# Side-chain changes in a minibinder against molybdopterin synthase sulfur carrier subunit

The target is the molybdopterin synthase sulfur carrier subunit from Bacillales.

Target sequence: MITLLFFASLKEAVGNGQMSIAYEPITIEQLKRQIEVKYGVNLQNVMVAVNEEYAQENQRLQPGDVIAFIPPVSGG

Starting binder sequence: EEEEEEEEEEEEEEKEIVRAYLRLIRRLARKIARKIRRGDSDRELIRKDIELLLLLIVHLLREIRENPEMQEAFIEAIAAQ

Predicted complex (target, then binder):
């Protein structure tokens, strides 16, 4: 299982600040695309933390990961 | 009584929002400090961790800016350290 956390405006856009999904052997980049399609959001400039550390786009998920999505501070 | 119950539910939700931010902020800050102290981590990745930390702090401040219950929850969490 993978835990997803959505902060700030993403919590509102997704409709939930936390959810669990089944583990898949995919990268952070691939996970972002799945979420973008499912919820109609843009994660291009969204920072990702995995297990309380900055995560690179090419980093692969592992079972039990907690993945936080933090949007940029927008000017408007 | 319905107004009172709804108010209590909002207070708990607001406290959970503050706690979620602070939990990630605290744990991220601890990991950053550990990486700096050890000196064996990539400096670019440490800088990204710091950017993430600062971003979370800004979002938290925006969340609590005009919400007294969130302000109180934030202060209590800080004081408990």
């Amino acid at each position: 299982m993978i835990t997803l956390l959505f902060f700030a405006s993403l919590k509102e856009a997704v409709g939930n600040g936390q959810m669990s999904i089944a583990y898949e052997p995919i990268t952070i980049e691939q996970l972002k695309r799945q979420i973008e399609v499912k919820y109609g959001v843009n994660l291009q400039n969204v920072m990702v933390a995995v297990n309380e550390e900055y995560a690179q786009e090419n980093q692969r998920l592992q079972p039990g990961d907690v993945i936080a999505f933090i949007p940029p501070v927008s000017g408007g | 009584e319905e107004e009172e119950e709804e108010e209590e539910e909002e207070e708990e939700e607001e406290k959970e929002i503050v706690r979620a931010y602070l939990r990630l902020i605290r744990r991220l800050a601890r990991k950053i400090a550990r990486k700096i102290r050890r000196g064996d981590s990539d400096r670019e990745l440490i800088r990204k961790d710091i950017e993430l930390l600062l971003l979370l702090i800004v979002h938290l401040l925006r969340e609590i800016r005009e919400n007294p219950e969130m302000q109180e929850a934030f202060i209590e969490a800080i004081a408990a350290q």

All structures and shifts in binding described here are computed predictions, not measurements.

## 1. R19Q/H59N/R62N

If R19Q/H59N/R62N is tested, it is expected to fall far behind the starting design, which remains the incumbent, or best design so far. On the binder's second helix, His59 lies against target Ala8, Pro71 and Val73 and hydrogen-bonds to the Pro71 backbone. Binder Arg62 only grazes the target, and Arg19, on the first helix, makes no lasting contact. The variant cannot be placed reliably on the target, and no single change can be blamed.

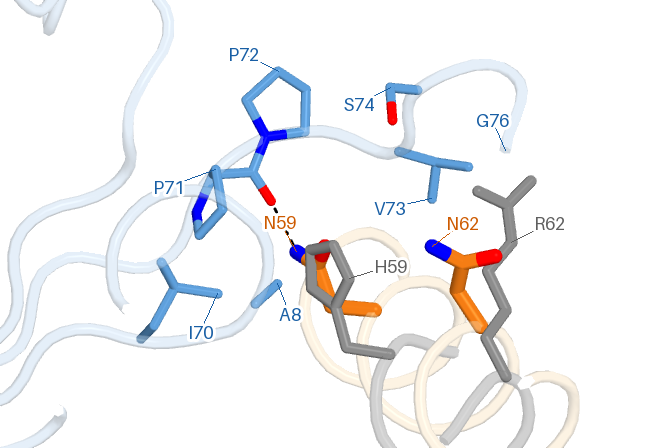
H59N and R62N near target Ala8, Pro71, Val73 and Ser74, with old side chains in gray, new ones in orange and target residues in blue. Only one of the repeated predictions is pictured each time, with dashes for its possible hydrogen bonds; the text counts only contacts that most of the models share.

## 2. D49S/L52A/H59N

For D49S/L52A/H59N, predicted binding moves in neither direction, and the changes are set aside. Ser49 gives up the aspartate's hydrogen bond to the backbone of target Tyr54. Ala52 still meets target Met47 but falls short of Ala49 and Ile70, while Asn59 preserves the bond to target Pro71.

Elsewhere, binder Leu28 and Glu63 gain contacts with target Glu53 and Ala8, respectively, which may compensate, although binder Tyr21 loses its hydrogen bond to the Ala8 backbone. Asparagine at position 59 is thus tolerable, at least in this combination.

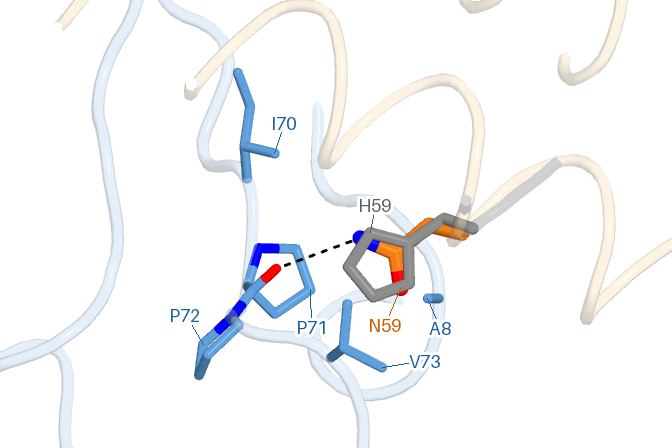
H59N beside target Ala8, Pro71 and Val73.

## 3. A20I/Y21W/V58W

Relative to the incumbent, A20I/Y21W/V58W is predicted to bind far worse. Binder Ala20 originally brushes target Phe7, Tyr21 rests against that same ring, and Val58 meets target Val73. All three replacements are larger, so crowding is plausible, but there is no dependable bound structure to confirm it.

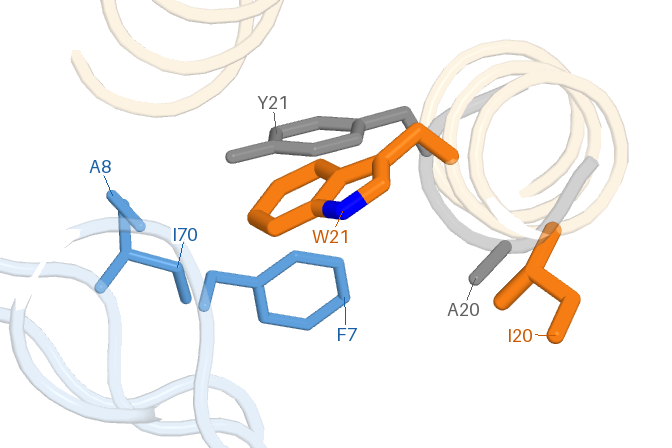
Y21W and A20I, overlaid on the earlier design's pose, near target Phe7, Ala8 and Ile70.

## 4. A20Y/L28N/L55Y

The binder carrying A20Y/L28N/L55Y greatly underperforms the incumbent in predicted binding. Binder Leu55 normally occupies a nonpolar patch formed by target Met47, Ile70, Pro72 and Val73, while Leu28 skims target Glu52 and Glu53. Either tyrosine may be too bulky, and asparagine may weaken the first helix. With the variant's placement uncertain, these explanations cannot be separated.

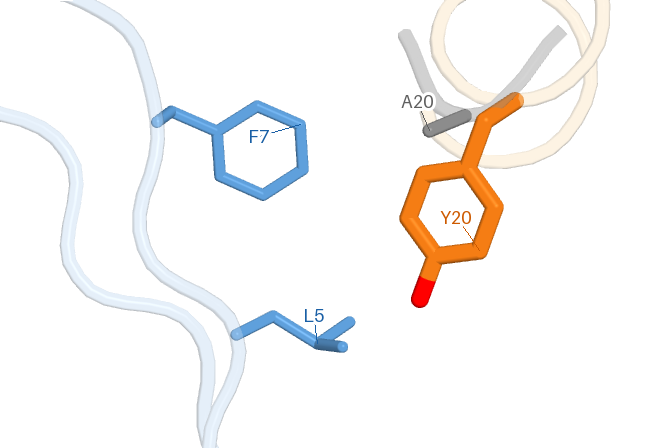
A20Y, superimposed on the earlier design's pose, beside target Leu5 and Phe7.

## 5. R62P

Modeling suggests that, upon R62P, the binder loses much of its affinity. Arg62 has only glancing contact with target Val73 and Ser74, yet no convincing complex forms after the change. Proline lacks the amide hydrogen that helical bonding needs, so it probably distorts the second helix one turn from binder His59.

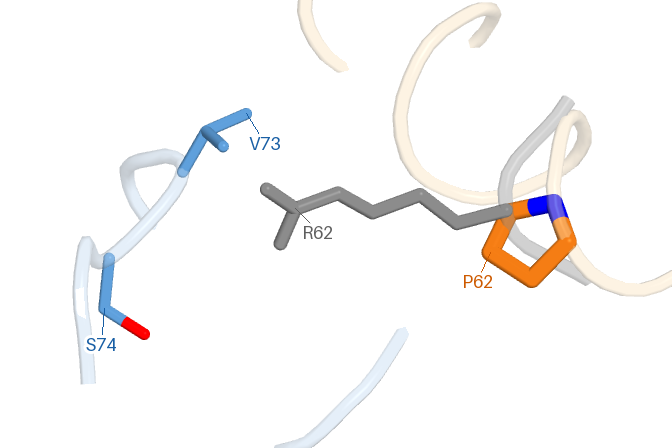
R62P, laid onto the earlier design's pose, near target Val73 and Ser74.

## 6. L28F

If L28F is tested, it is expected to come out level with the incumbent, and it is not retained. The ring reaches target Ala49 and Glu52, but binder Leu45 loses its packing against target Tyr54, and binder Tyr21 its hydrogen bond to target Ala8. The local gain may be offset by these losses.

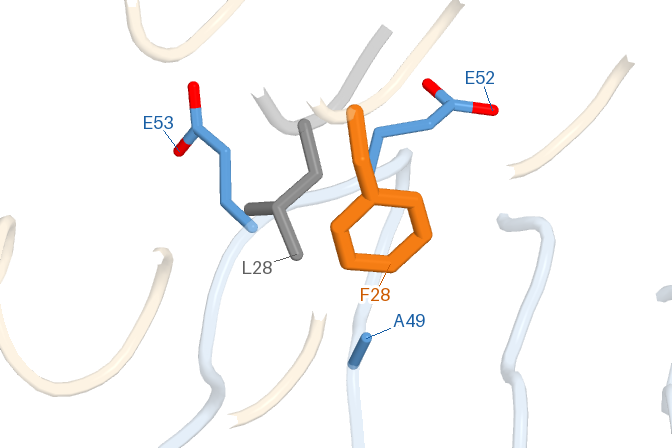
L28F with target Ala49, Glu52 and Glu53.

## 7. L56F

For L56F, the predicted direction of binding is steeply downward. Leu56 sits on the second helix against target Ile70, whereas the phenylalanine variant finds no well-defined position on the target. Both side chains are hydrophobic, which suggests that the difficulty is the size and rigidity of the ring.

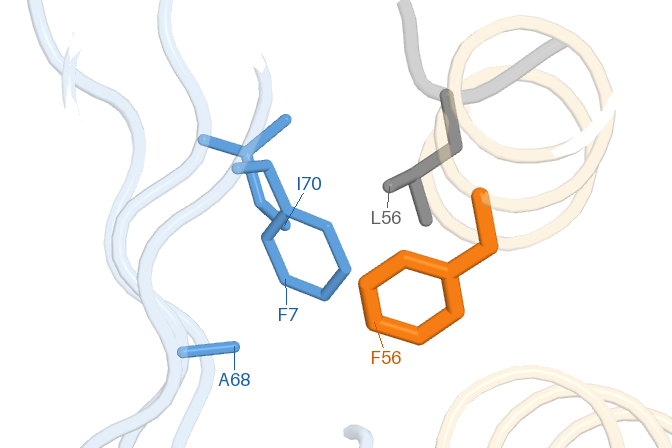
L56F with target Phe7, Ala68 and Ile70.

## 8. Y21A/R62N/E66N

Compared with the incumbent, Y21A/R62N/E66N is predicted to bind much more weakly. Alanine removes the side chain that packs against target Phe7 and bonds to the Ala8 backbone. Binder Arg62 is peripheral and Glu66 has no stable partner on the target, so the lost tyrosine is the natural suspect. However, the changes come together and yield no trustworthy complex.

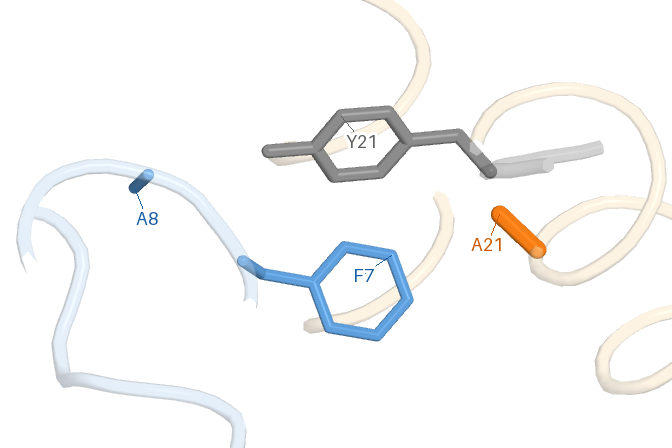
Y21A beside target Phe7 and Ala8.

## 9. L28M

The binder carrying L28M far outperforms the incumbent in predicted binding and takes its place. Where leucine only skims target Glu52 and Glu53, methionine settles against Glu52. Its flexible, unbranched chain may follow the glutamate's methylene groups more easily than branched leucine or rigid phenylalanine can. Even so, this modest difference in contact does not fully explain so large a gain.

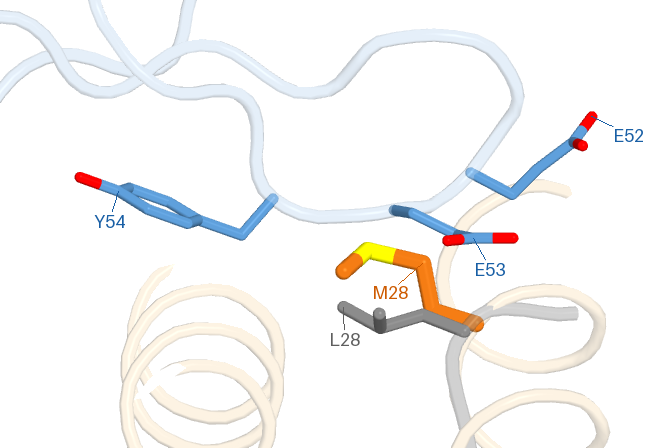
L28M with target Glu52, Glu53 and Tyr54.

## 10. E6P/Y21A/R47G

Modeling suggests that E6P/Y21A/R47G costs the new incumbent much of its affinity. Ala21 scarcely reaches target Phe7 and makes no hydrogen bond to Ala8. Binder positions 6 and 47 have no persistent target contact before or after, but proline and glycine both disfavor helices, so a less stable fold may compound the loss of the ring.

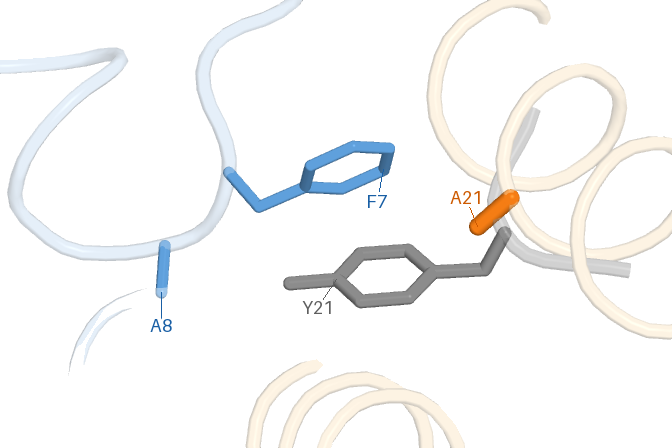
Y21A near target Phe7 and Ala8.

## 11. A20R

If A20R is tested, it is expected to match the incumbent, which therefore stands. Arginine extends from the first helix to lie against target Phe7 and Gly17, and hydrogen-bonds to the Gly17 backbone. The cost of ordering and partly desolvating a long, charged side chain may cancel the value of these added contacts.

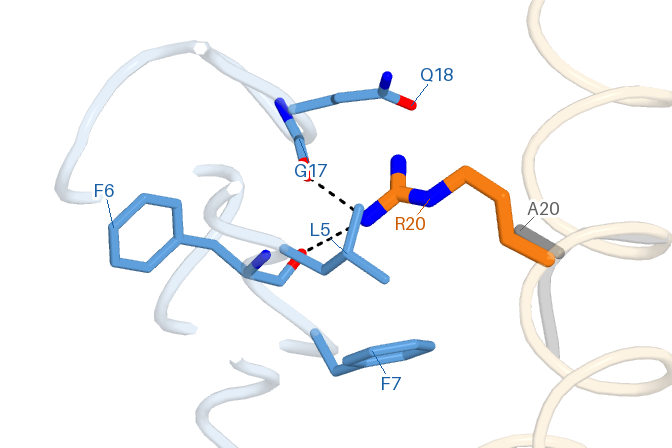
A20R with target Phe7, Gly17 and Gln18.

## 12. H59D

With H59D, computed binding drops sharply. Aspartate loses the hydrogen bond to target Pro71 and keeps only faint contact with Ala8, Ile70, Pro71 and Val73. A proline backbone offers only a carbonyl acceptor. Histidine and asparagine side chains can donate to it and a charged aspartate cannot, which would explain the contrast with step 2.

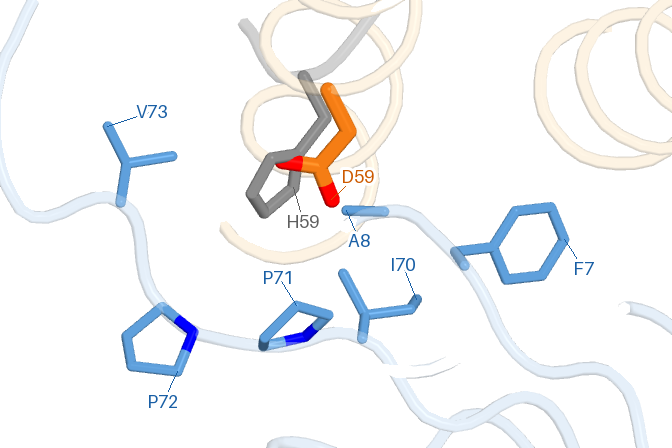
H59D among target Ala8, Ile70, Pro71 and Val73.

## 13. I17S/A20R/Q71R

Relative to the incumbent, I17S/A20R/Q71R is predicted to bind better, and all three changes are carried forward with L28M. Ser17 hydrogen-bonds to target Lys11, where isoleucine simply packed, and a hydroxyl is a reasonable partner for that charged amine. Binder Arg20 again lies against target Phe7 and Gly17, while position 71, on the third helix, has no regular target contact as either residue. A20R alone is neutral, so the gain presumably comes from the other changes or the combination.

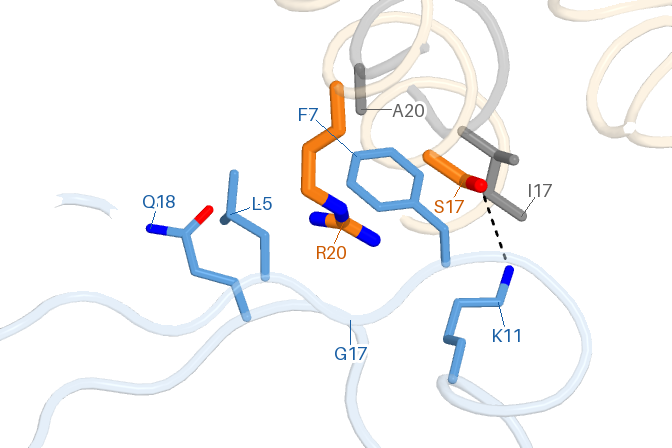
A20R and I17S with target Phe7, Lys11 and Gly17.

## 14. Y21A/A29G/L55N

The binder carrying Y21A/A29G/L55N underperforms the new incumbent in predicted binding. Ala21 still contacts target Phe7 but lacks the bond to Ala8. Asn55 keeps target Val73 while releasing Ile70 and Pro72, and binder Arg62 loses the packing it has by now acquired against Val73. Gly29 does not engage the target but could loosen the first helix. Any of these may contribute.

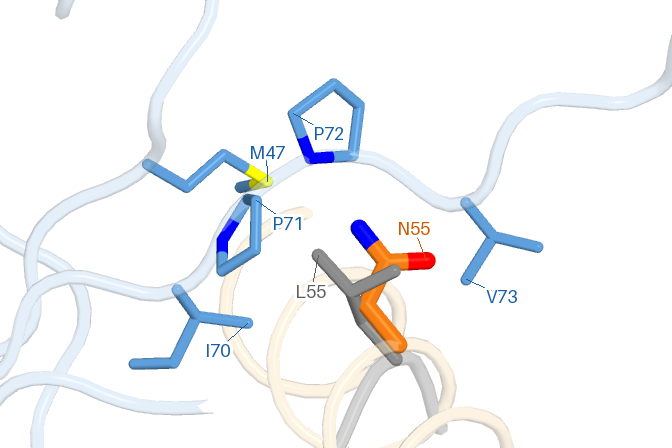
L55N near target Ile70, Pro72 and Val73.

## 15. H59D

Modeling suggests that, upon H59D, the current incumbent suffers a large loss of affinity. The hydrogen bond to target Pro71 disappears along with the close packing around it, and binder Arg62 no longer rests on target Val73. The agreement with step 12 supports the need for a donor here.

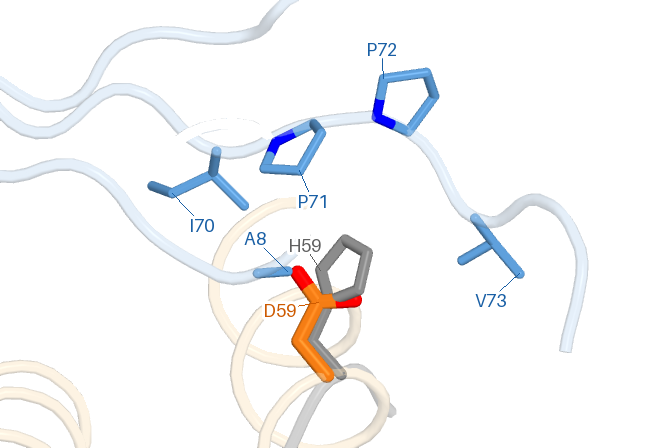
H59D beside target Ala8, Ile70 and Pro71.

## 16. E51R/L56D/R62Y

If E51R/L56D/R62Y is tested, it is expected to trail the incumbent by a wide margin. Binder Leu56 now lies against target Phe7 and Ile70, Glu51 grazes target Met47, and Arg62 meets target Val73. Burying a carboxylate at position 56 is the likeliest problem, although that change is not isolated and the variant's bound arrangement is unresolved.

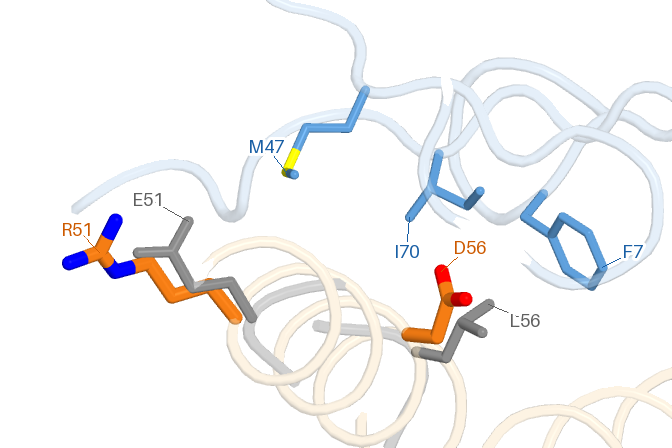
L56D and E51R, overlaid on the earlier design's pose, with target Phe7, Met47 and Ile70.

## 17. L55N

For L55N, predicted binding is essentially unchanged, and the incumbent stays. Asn55 again keeps only target Val73, and binder Arg62 loses its packing there. Binder Ser17 also loses its bond to target Lys11, while Arg20 comes close to that like charge. The contacts do not explain why this costs so little. The decline in step 14 therefore probably involves Y21A, A29G or both.

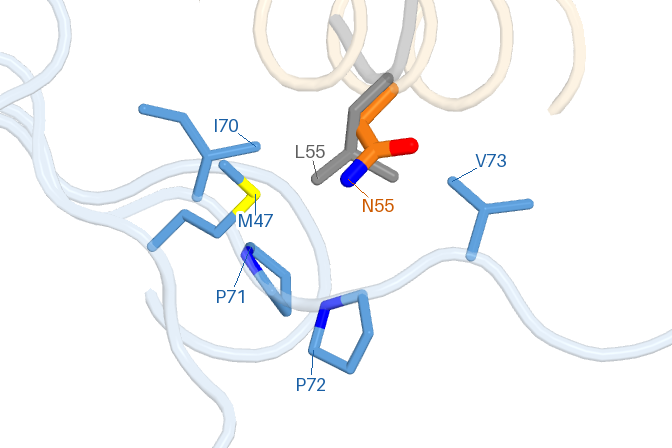
L55N with target Met47, Ile70, Pro72 and Val73.

## The resulting design and the target's preferences

The best design carries I17S/A20R/L28M/Q71R and is predicted to bind far better than the starting binder.

Final sequence: EEEEEEEEEEEEEEKESVRRYLRLIRRMARKIARKIRRGDSDRELIRKDIELLLLLIVHLLREIRENPEMREAFIEAIAAQ

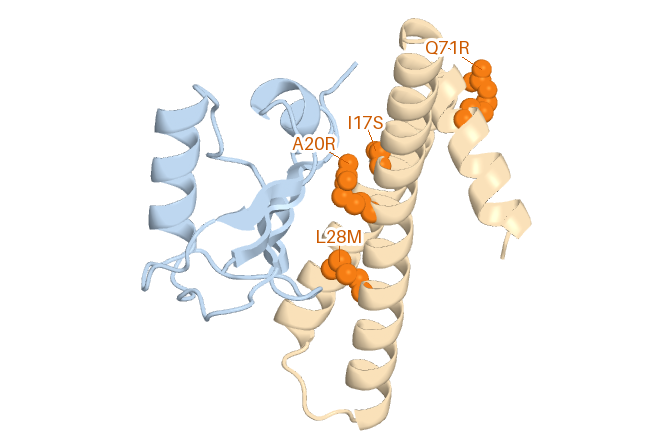
The whole final complex, with the target in pale blue, the binder in pale orange and side chains that differ from the start as orange spheres.

The predictions favor two intact helices covering the target's nonpolar surface around Phe7 and Ile70, using binder Tyr21, Leu24, Leu52 and Leu56. Leucine is preferred at position 56 and tyrosine at 21. Every replacement of Tyr21 fares worse, though always alongside other changes, and its hydrogen bond appears dispensable. Position 59 favors a hydrogen-bond donor, such as histidine, for the backbone of target Pro71.

Flexible methionine at binder position 28, against target Glu52, gives the clearest predicted gain. Nearby, binder Lys31 and Lys35 form salt bridges with the target's Glu52 and Glu53 pair, although no step probes their importance. Binder Ser17, Arg20 and Arg71 are favored as a group, while positions 49, 52 and 55 tolerate some loss of contact.

The predictions argue against aspartate at 59, phenylalanine at 56 and proline at 62. More tentatively, they also disfavor a charge at 56 and several bulky replacements at once along the binding face.